# A nanobody against a DUF724 protein from Camelina sativa

A tryptophan sits on a helix of the DUF724 domain-containing protein 4-like from Camelina sativa, offering its broad indole ring to a binder. Around it lies a mostly helical surface that mixes hydrophobic side chains with charged ones. Here a nanobody is altered round by round against this site, and each variant is compared with the working design, the best one so far. Every structure and every effect on binding comes from computation, and none from experiment.

Target sequence: MTLILYTIKAILIVDVPPPGSGEDIVLPFTKTLDYWKEYELSEFYNRIPQRPHFRPLFYSLGIFREWVALSLTMTFIELTKIVDDIGEDTPRSKLDGYKEASEMLEEHGFDVKAPLSRIKELLSVVKNGLKNIIEEQKGVEKDV

Starting nanobody: EVQLVESGGGLVQAGGSLRLSCVASGIPLEFSLNAWYRQPPGNERDWVATINVRMTKYADSVKGRFTVSRDNAKNTLYLQMNSLEPEDTATYYCWDFIRKIWGQGTLVTVSS

Predicted complex (target, then binder):
Amino acid sequence: MTLILYTIKAILIVDVPPPGSGEDIVLPFTKTLDYWKEYELSEFYNRIPQRPHFRPLFYSLGIFREWVALSLTMTFIELTKIVDDIGEDTPRSKLDGYKEASEMLEEHGFDVKAPLSRIKELLSVVKNGLKNIIEEQKGVEKDV
Amino acid sequence: EVQLVESGGGLVQAGGSLRLSCVASGIPLEFSLNAWYRQPPGNERDWVATINVRMTKYADSVKGRFTVSRDNAKNTLYLQMNSLEPEDTATYYCWDFIRKIWGQGTLVTVSS
């Protein structure tokens, strides 16, 4: 069976006004994979309550939405683990990648304030370190 | 902007091997959600394999023969294809699920 694409326009059928209080987030997919239980029970996932909306996935092919959402959830957990252990010696190229991944997760409704703040802090330190190296290099050239 | 460029396709005899590459520019692949698809001549584009930060998944038709991997230092996605069969003849495409971009494709022809 060839896949059917639903990407021209947001599908808003699930965005009908909610009947009242309670459930304000309507997911673009139904959770059917056993993996959800494993990842949503993770210590790293529950460090701060997560209620991702996954709204960008309304523009994705429907049969892949759950897999992409689960993959983003795996990414959130892995990124959280990595950020616990990063420091000033982390290469800037790695920090830039972590920042981009955090921003992608934020677009899907993950709360990434803590890891993103840490990454931005380290990016500031790396920039200052590079600036100091450049100034030391200029000083050596002047003395020669 | 963001681009995906496939390479490594060519003519190979049945039972042979090829390694396809997909080089990304403008994005780091480390946390990307990527796939390989293929389009046999005269047919629709079919899913082959996916890779995320932790897992790989394969279509039943390629399990045990194909391996998807990623080299973050080279910002490159790979598809190692072993035990190739004439039915594997197709244009192979790299896909990014988040940015919704395709590469240009690379042709693989498996002769009997």

Numbering runs sequentially along each chain and follows no antibody scheme. At the start, the nanobody's Leu33, Thr50, Asn52 and Lys57 gather around that tryptophan, the target's Trp67. In CDR1, Phe31 lies against a hydrophobic patch and Glu30 pairs with the target's Lys94. In CDR3, Phe97 rests on the target's Phe64 and Val68, and Arg99 pairs with the target's Glu100.

Round 1. Should Lys100Val be made, recognition of the target is predicted to deteriorate sharply. This CDR3 lysine only grazes the target's Pro56, Tyr59 and Ser60, and valine finds no lasting partner. Elsewhere, the nanobody's Arg54 stops packing against the target's Tyr39. These small changes do not explain so large a loss, though a short, branched hydrophobic residue may suit the loop poorly. The lysine stays.

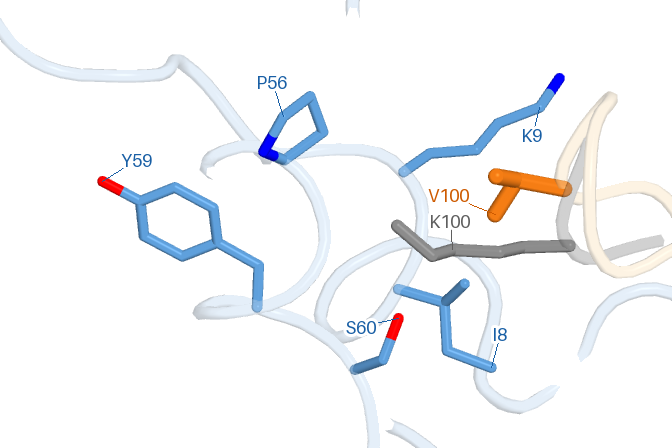
Lys100Val near the target's Pro56, Tyr59 and Ser60, with the old side chain gray, the new one orange and target residues blue. Each close-up shows one of several predicted models, with close polar atoms joined by dashes; the text counts only contacts that most of the models share.

Round 2. Glu30Ser with Arg99Leu comes out far worse than the working design in the prediction. Glu30 forms a salt bridge to the target's Lys94, and Arg99 forms one to the target's Glu100. Neither replacement is charged, and the variant cannot be placed on the target with confidence. Losing both ion pairs is a plausible cause, but their shares cannot be separated. Both substitutions are dropped.

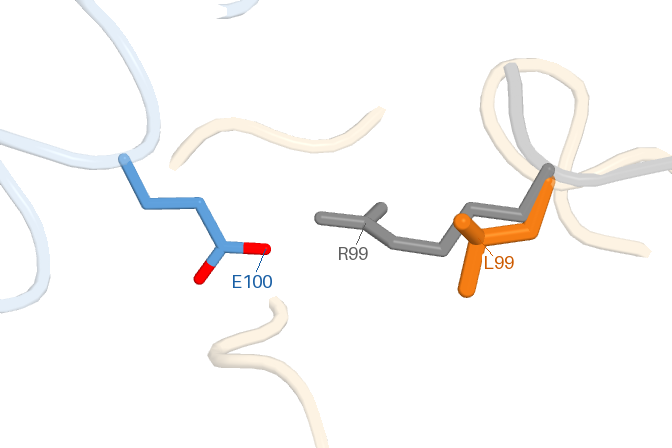
Arg99Leu, laid onto the earlier design's pose, beside the target's Glu100.

Round 3. The likely effect of Asn52Tyr with Arg54Lys is that binding gets much weaker. In CDR2, Asn52 hydrogen-bonds to the target's Ser71 and packs against Ser71 and Trp67, while Arg54 hydrogen-bonds to and rests on the target's Tyr39. No reliable pose emerges for the variant. A tyrosine ring might crowd the space that asparagine occupies, but this round cannot single out either change. The pair is set aside.

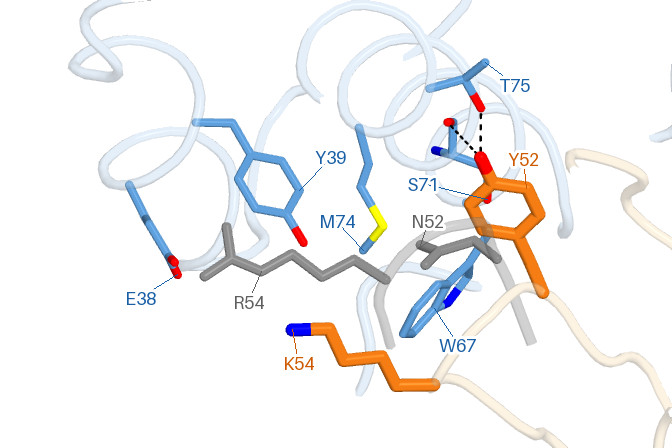
Asn52Tyr and Arg54Lys among the target's Glu38, Tyr39, Trp67, Ser71 and Met74.

Round 4. The Arg54Pro mutant is expected to bind far less avidly than the working design. Proline has neither the reach nor the hydrogen-bond donors that arginine brings to the target's Tyr39, and its ring restricts the backbone. The resulting pose is too uncertain to read, so lost polar contact and a distorted CDR2 both remain possible explanations. Arg54 is retained.

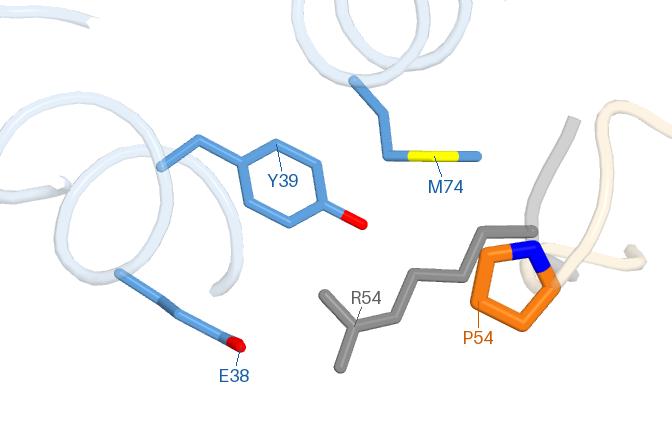
Arg54Pro with the target's Glu38, Tyr39 and Met74.

Round 5. What is modeled here is Phe31Leu, and it appears to enhance binding. The CDR1 phenylalanine packs against the target's Thr75, Leu79, Ile82, Tyr98 and Ala101. Leucine keeps Leu79, Ile82 and Tyr98, adds Glu78, and makes a backbone hydrogen bond to Thr75. The neighboring Glu30 also gains a hydrogen bond to the target's Tyr98. A smaller hydrophobic side chain probably lets the loop settle more comfortably while still covering the patch. Leu31 enters the working design.

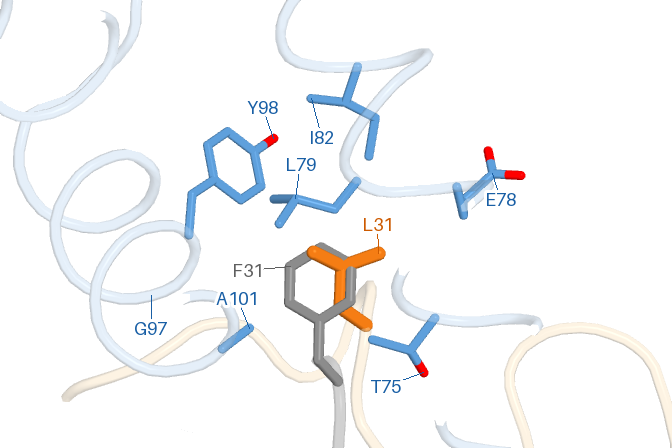
Phe31Leu among the target's Thr75, Glu78, Leu79, Ile82, Tyr98 and Ala101.

Round 6. With Thr50Val and Thr56Val, predicted recognition continues essentially unaltered. Each trades a hydroxyl for a methyl group in CDR2. Val50 keeps threonine's contact with the target's Trp67 and also reaches Phe64, while Val56 gives up a glancing touch on Trp67. The nanobody's Leu31 picks up packing on the target's Thr75. Extra contacts evidently need not bring a gain, and both threonines remain.

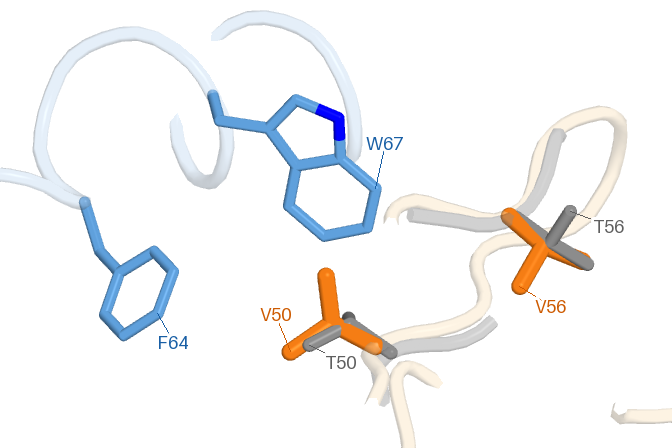
Thr50Val and Thr56Val beside the target's Phe64 and Trp67.

Round 7. Lys57Met with Arg99His is computed to be about equivalent to the working design. Methionine lies against the target's Trp67 as lysine does, suggesting that this contact relies on the carbon chain more than the charge. His99 replaces arginine's salt bridge and packing with a hydrogen bond to the same partner, the target's Glu100. That polar link may be enough here, although the two changes could offset each other. Neither is carried forward.

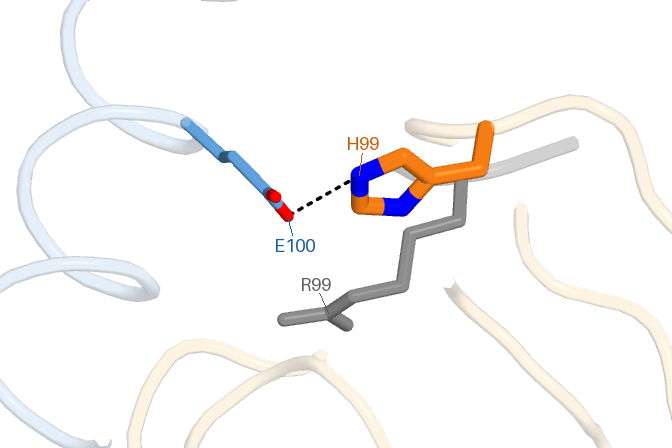
Arg99His next to the target's Glu100.

Round 8. The likely effect of Asn52Asp is a steep fall in binding. Asparagine packs against the target's Ser71 and hydrogen-bonds to it, whereas the aspartate variant has no dependable pose. The side chains are nearly the same size, but aspartate gives up the amide donor and brings a negative charge into largely nonpolar surroundings. Together with round 3, this suggests that the position needs a compact, neutral polar group. Asn52 stays.

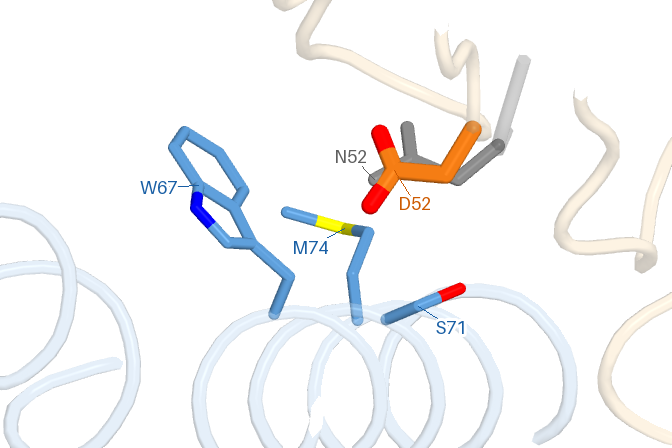
Asn52Asp near the target's Trp67, Ser71 and Met74.

Round 9. The mutant carrying Pro28Leu and Lys100Glu should, by prediction, bind more avidly than the working design. Pro28 by now rests on the target's Ser93 and Gly97, while leucine lies across Lys94, Gly97 and Tyr98. The nanobody's new Glu100 hydrogen-bonds to the target's Ser60, where lysine only brushed the target's Glu107. Leu31 adds packing on the target's Thr75 and Ala101, and Ile98 on Leu72, although Glu30 loses its hydrogen bond to Tyr98. Either fuller hydrophobic coverage or the new polar contact could be responsible, and both substitutions are kept.

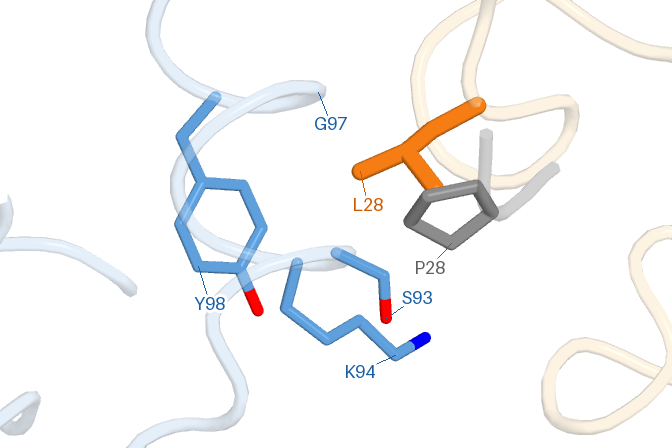
Pro28Leu against the target's Ser93, Lys94, Gly97 and Tyr98.

Round 10. Val53Ala is modeled next, and it appears to impair binding. The CDR2 valine covers the target's Met74 and Thr75, but alanine reaches only Met74. The nanobody's Asn52 and Arg54 gain packing on Met74, and Arg54 forms a salt bridge with the target's Glu78, while Leu31 loses contact with Glu78. The rearrangement apparently fails to make up for the missing methyl groups, so valine is retained.

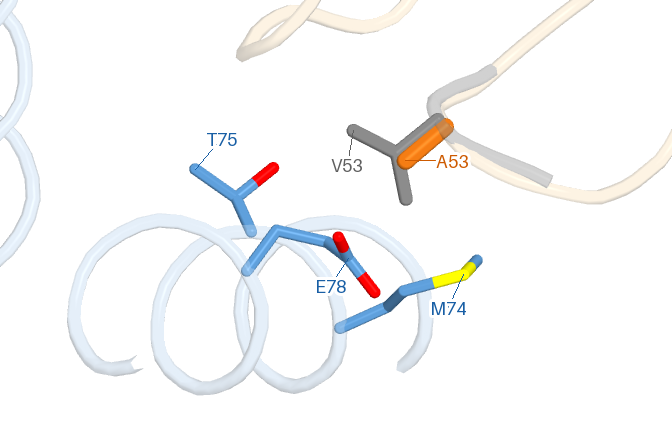
Val53Ala beside the target's Met74, Thr75 and Glu78.

Round 11. Should Arg99Met be made, recognition is expected to decline. Methionine is long and flexible like arginine, but it is uncharged, and the salt bridge to the target's Glu100 gives way to a faint touch. The nanobody's Ile98 also loses its packing on the target's Leu72. Set beside the histidine of round 7, this suggests that the carboxylate is best met by a polar partner. Arg99 stays.

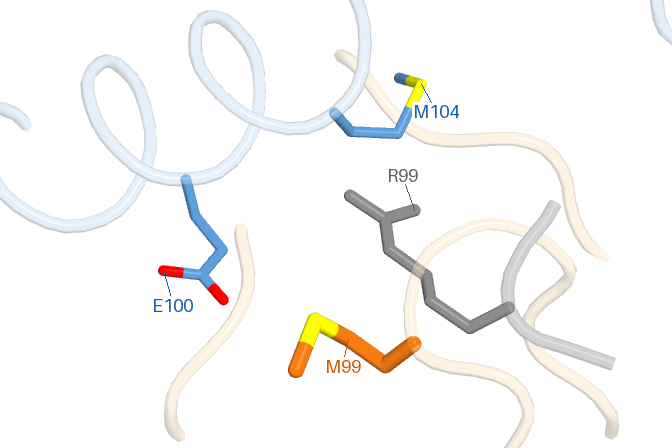
Arg99Met with the target's Glu100 and Met104.

Round 12. Met55Leu with Lys57Leu is predicted to be about level with the working design. Leu55 keeps methionine's contacts with the target's Tyr35 and Met74 and adds Trp67. Lys57, which in this pose leans on the target's Ile4, becomes a leucine with no stable partner. A gain and a loss may cancel, or both changes may matter little. The working design is unchanged.

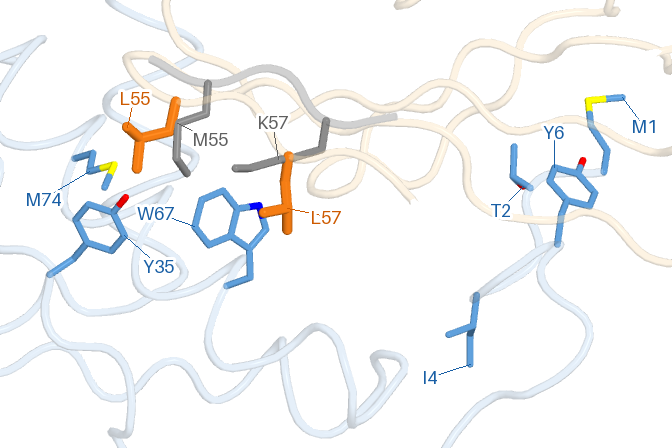
Met55Leu and Lys57Leu with the target's Ile4, Tyr35, Trp67 and Met74.

Round 13. The likely effect of Arg54Lys with Met55Ile is that binding gets stronger. Lysine preserves the salt bridge that Arg54 now makes with the target's Glu38, while giving up the hydrogen bond and packing with Tyr39. Isoleucine adds the target's Trp67 to methionine's contacts with Tyr35 and Met74, and the nanobody's Asn52 gains packing on Met74. Leu55 reached the same residues without a net gain, so the contacts do not settle which change helps. Both are adopted. Since Lys54 is tolerated here, Tyr52 becomes the likelier cause of the loss in round 3.

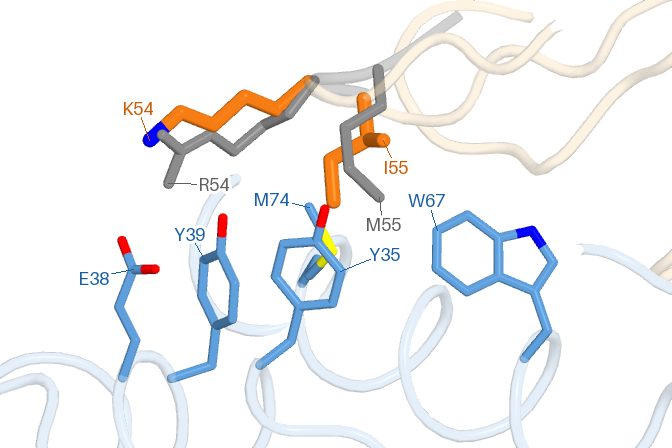
Arg54Lys and Met55Ile among the target's Tyr35, Glu38, Tyr39, Trp67 and Met74.

Round 14. The Ser32Val mutant is predicted to bind less avidly than the working design. This CDR1 serine just skims the target's Thr75, and valine skims both Thr75 and Met104. The contacts offer no clear explanation. A branched side chain might disturb the loop between the well-packed Leu31 and Leu33, but that is conjecture. Serine is kept.

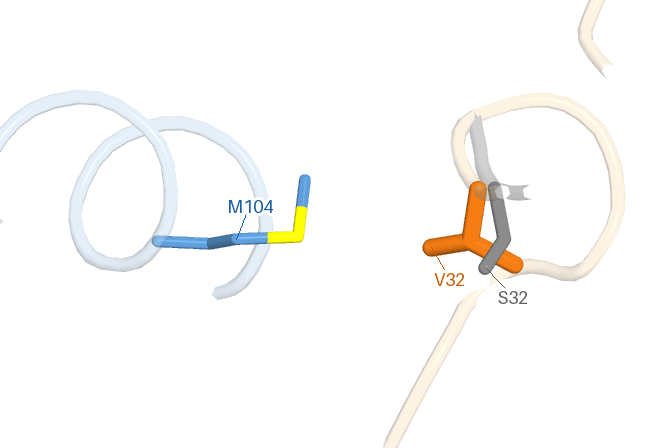
Ser32Val near the target's Met104.

Round 15. Ile55Phe and Arg99Tyr are modeled together, and they appear to weaken binding. Phenylalanine holds on to the target's Tyr35 and Met74 but loses Trp67. The nanobody's Leu33 also parts from Trp67, and Asn52 from Met74. Tyr99 packs against the target's Glu100 and hydrogen-bonds to it in place of the salt bridge. A bulky ring at position 55 may loosen the surrounding fit, though the lost charge at 99 could also contribute. Neither is kept.

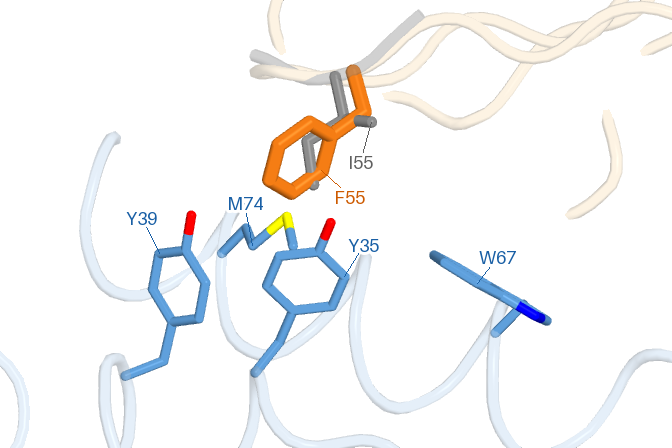
Ile55Phe with the target's Tyr35, Tyr39, Trp67 and Met74.

Round 16. With Gly26Thr and Glu30Thr, predicted recognition deteriorates greatly. Gly26 has only a fleeting contact with the target's Glu100, while Glu30 supplies the salt bridge to Lys94. The variant yields no trustworthy pose. As in round 2, a large loss accompanies removal of that carboxylate, but replacing a flexible glycine could also strain CDR1. Both substitutions are dropped.

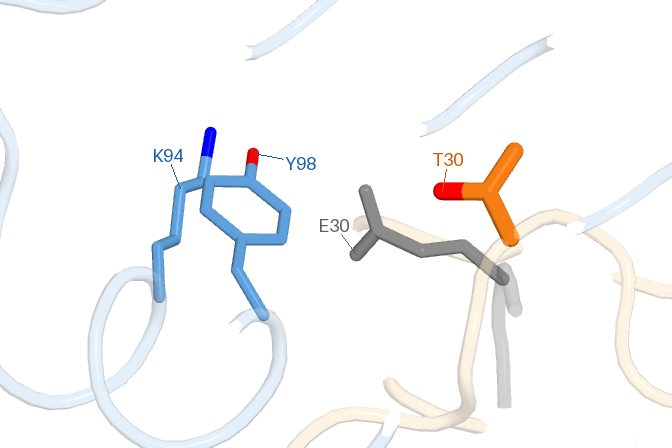
Glu30Thr beside the target's Lys94 and Tyr98.

The best design overall is the one from round 13, carrying Pro28Leu, Phe31Leu, Arg54Lys, Met55Ile and Lys100Glu. It is predicted to bind far better than the starting nanobody, and its interface is modeled with confidence.

Final nanobody: EVQLVESGGGLVQAGGSLRLSCVASGILLELSLNAWYRQPPGNERDWVATINVKITKYADSVKGRFTVSRDNAKNTLYLQMNSLEPEDTATYYCWDFIREIWGQGTLVTVSS

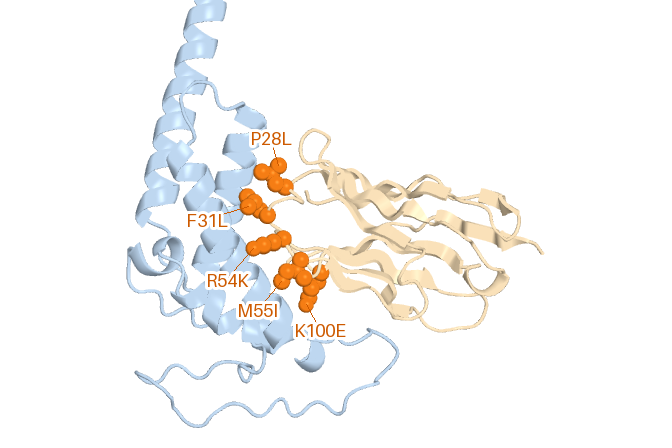
The whole final complex, with the target pale blue, the nanobody pale orange and side chains that differ from the start shown as orange spheres.

For this target, the predictions favor medium-sized aliphatic side chains across the helical surface. The nanobody's Leu28 and Leu31 cover the region around the target's Tyr98, with Leu31 also making a backbone hydrogen bond to Thr75. Val53 covers Met74 and Thr75, and Leu33 and Ile55 lie against Trp67. Of these positions, only 31 and 53 are tested alone, favoring leucine over phenylalanine and valine over alanine. Phe97 and Ile98, never varied, extend the packing to the target's Phe64, Val68, Leu72 and Met104.

The favored polar contacts are a neutral amide at nanobody position 52 for the target's Ser71, an acid at 30 for Lys94, and basic side chains at 54 and 99 for Glu38 and the target's Glu100. Histidine may serve at 99, and the case for Glu30 rests only on paired substitutions. Positions 50, 56 and 57 seem more permissive. The predictions argue against aspartate at 52, proline at 54, methionine at 99 and valine at 32 or 100, and, less certainly, against aromatic rings at 52 and 55.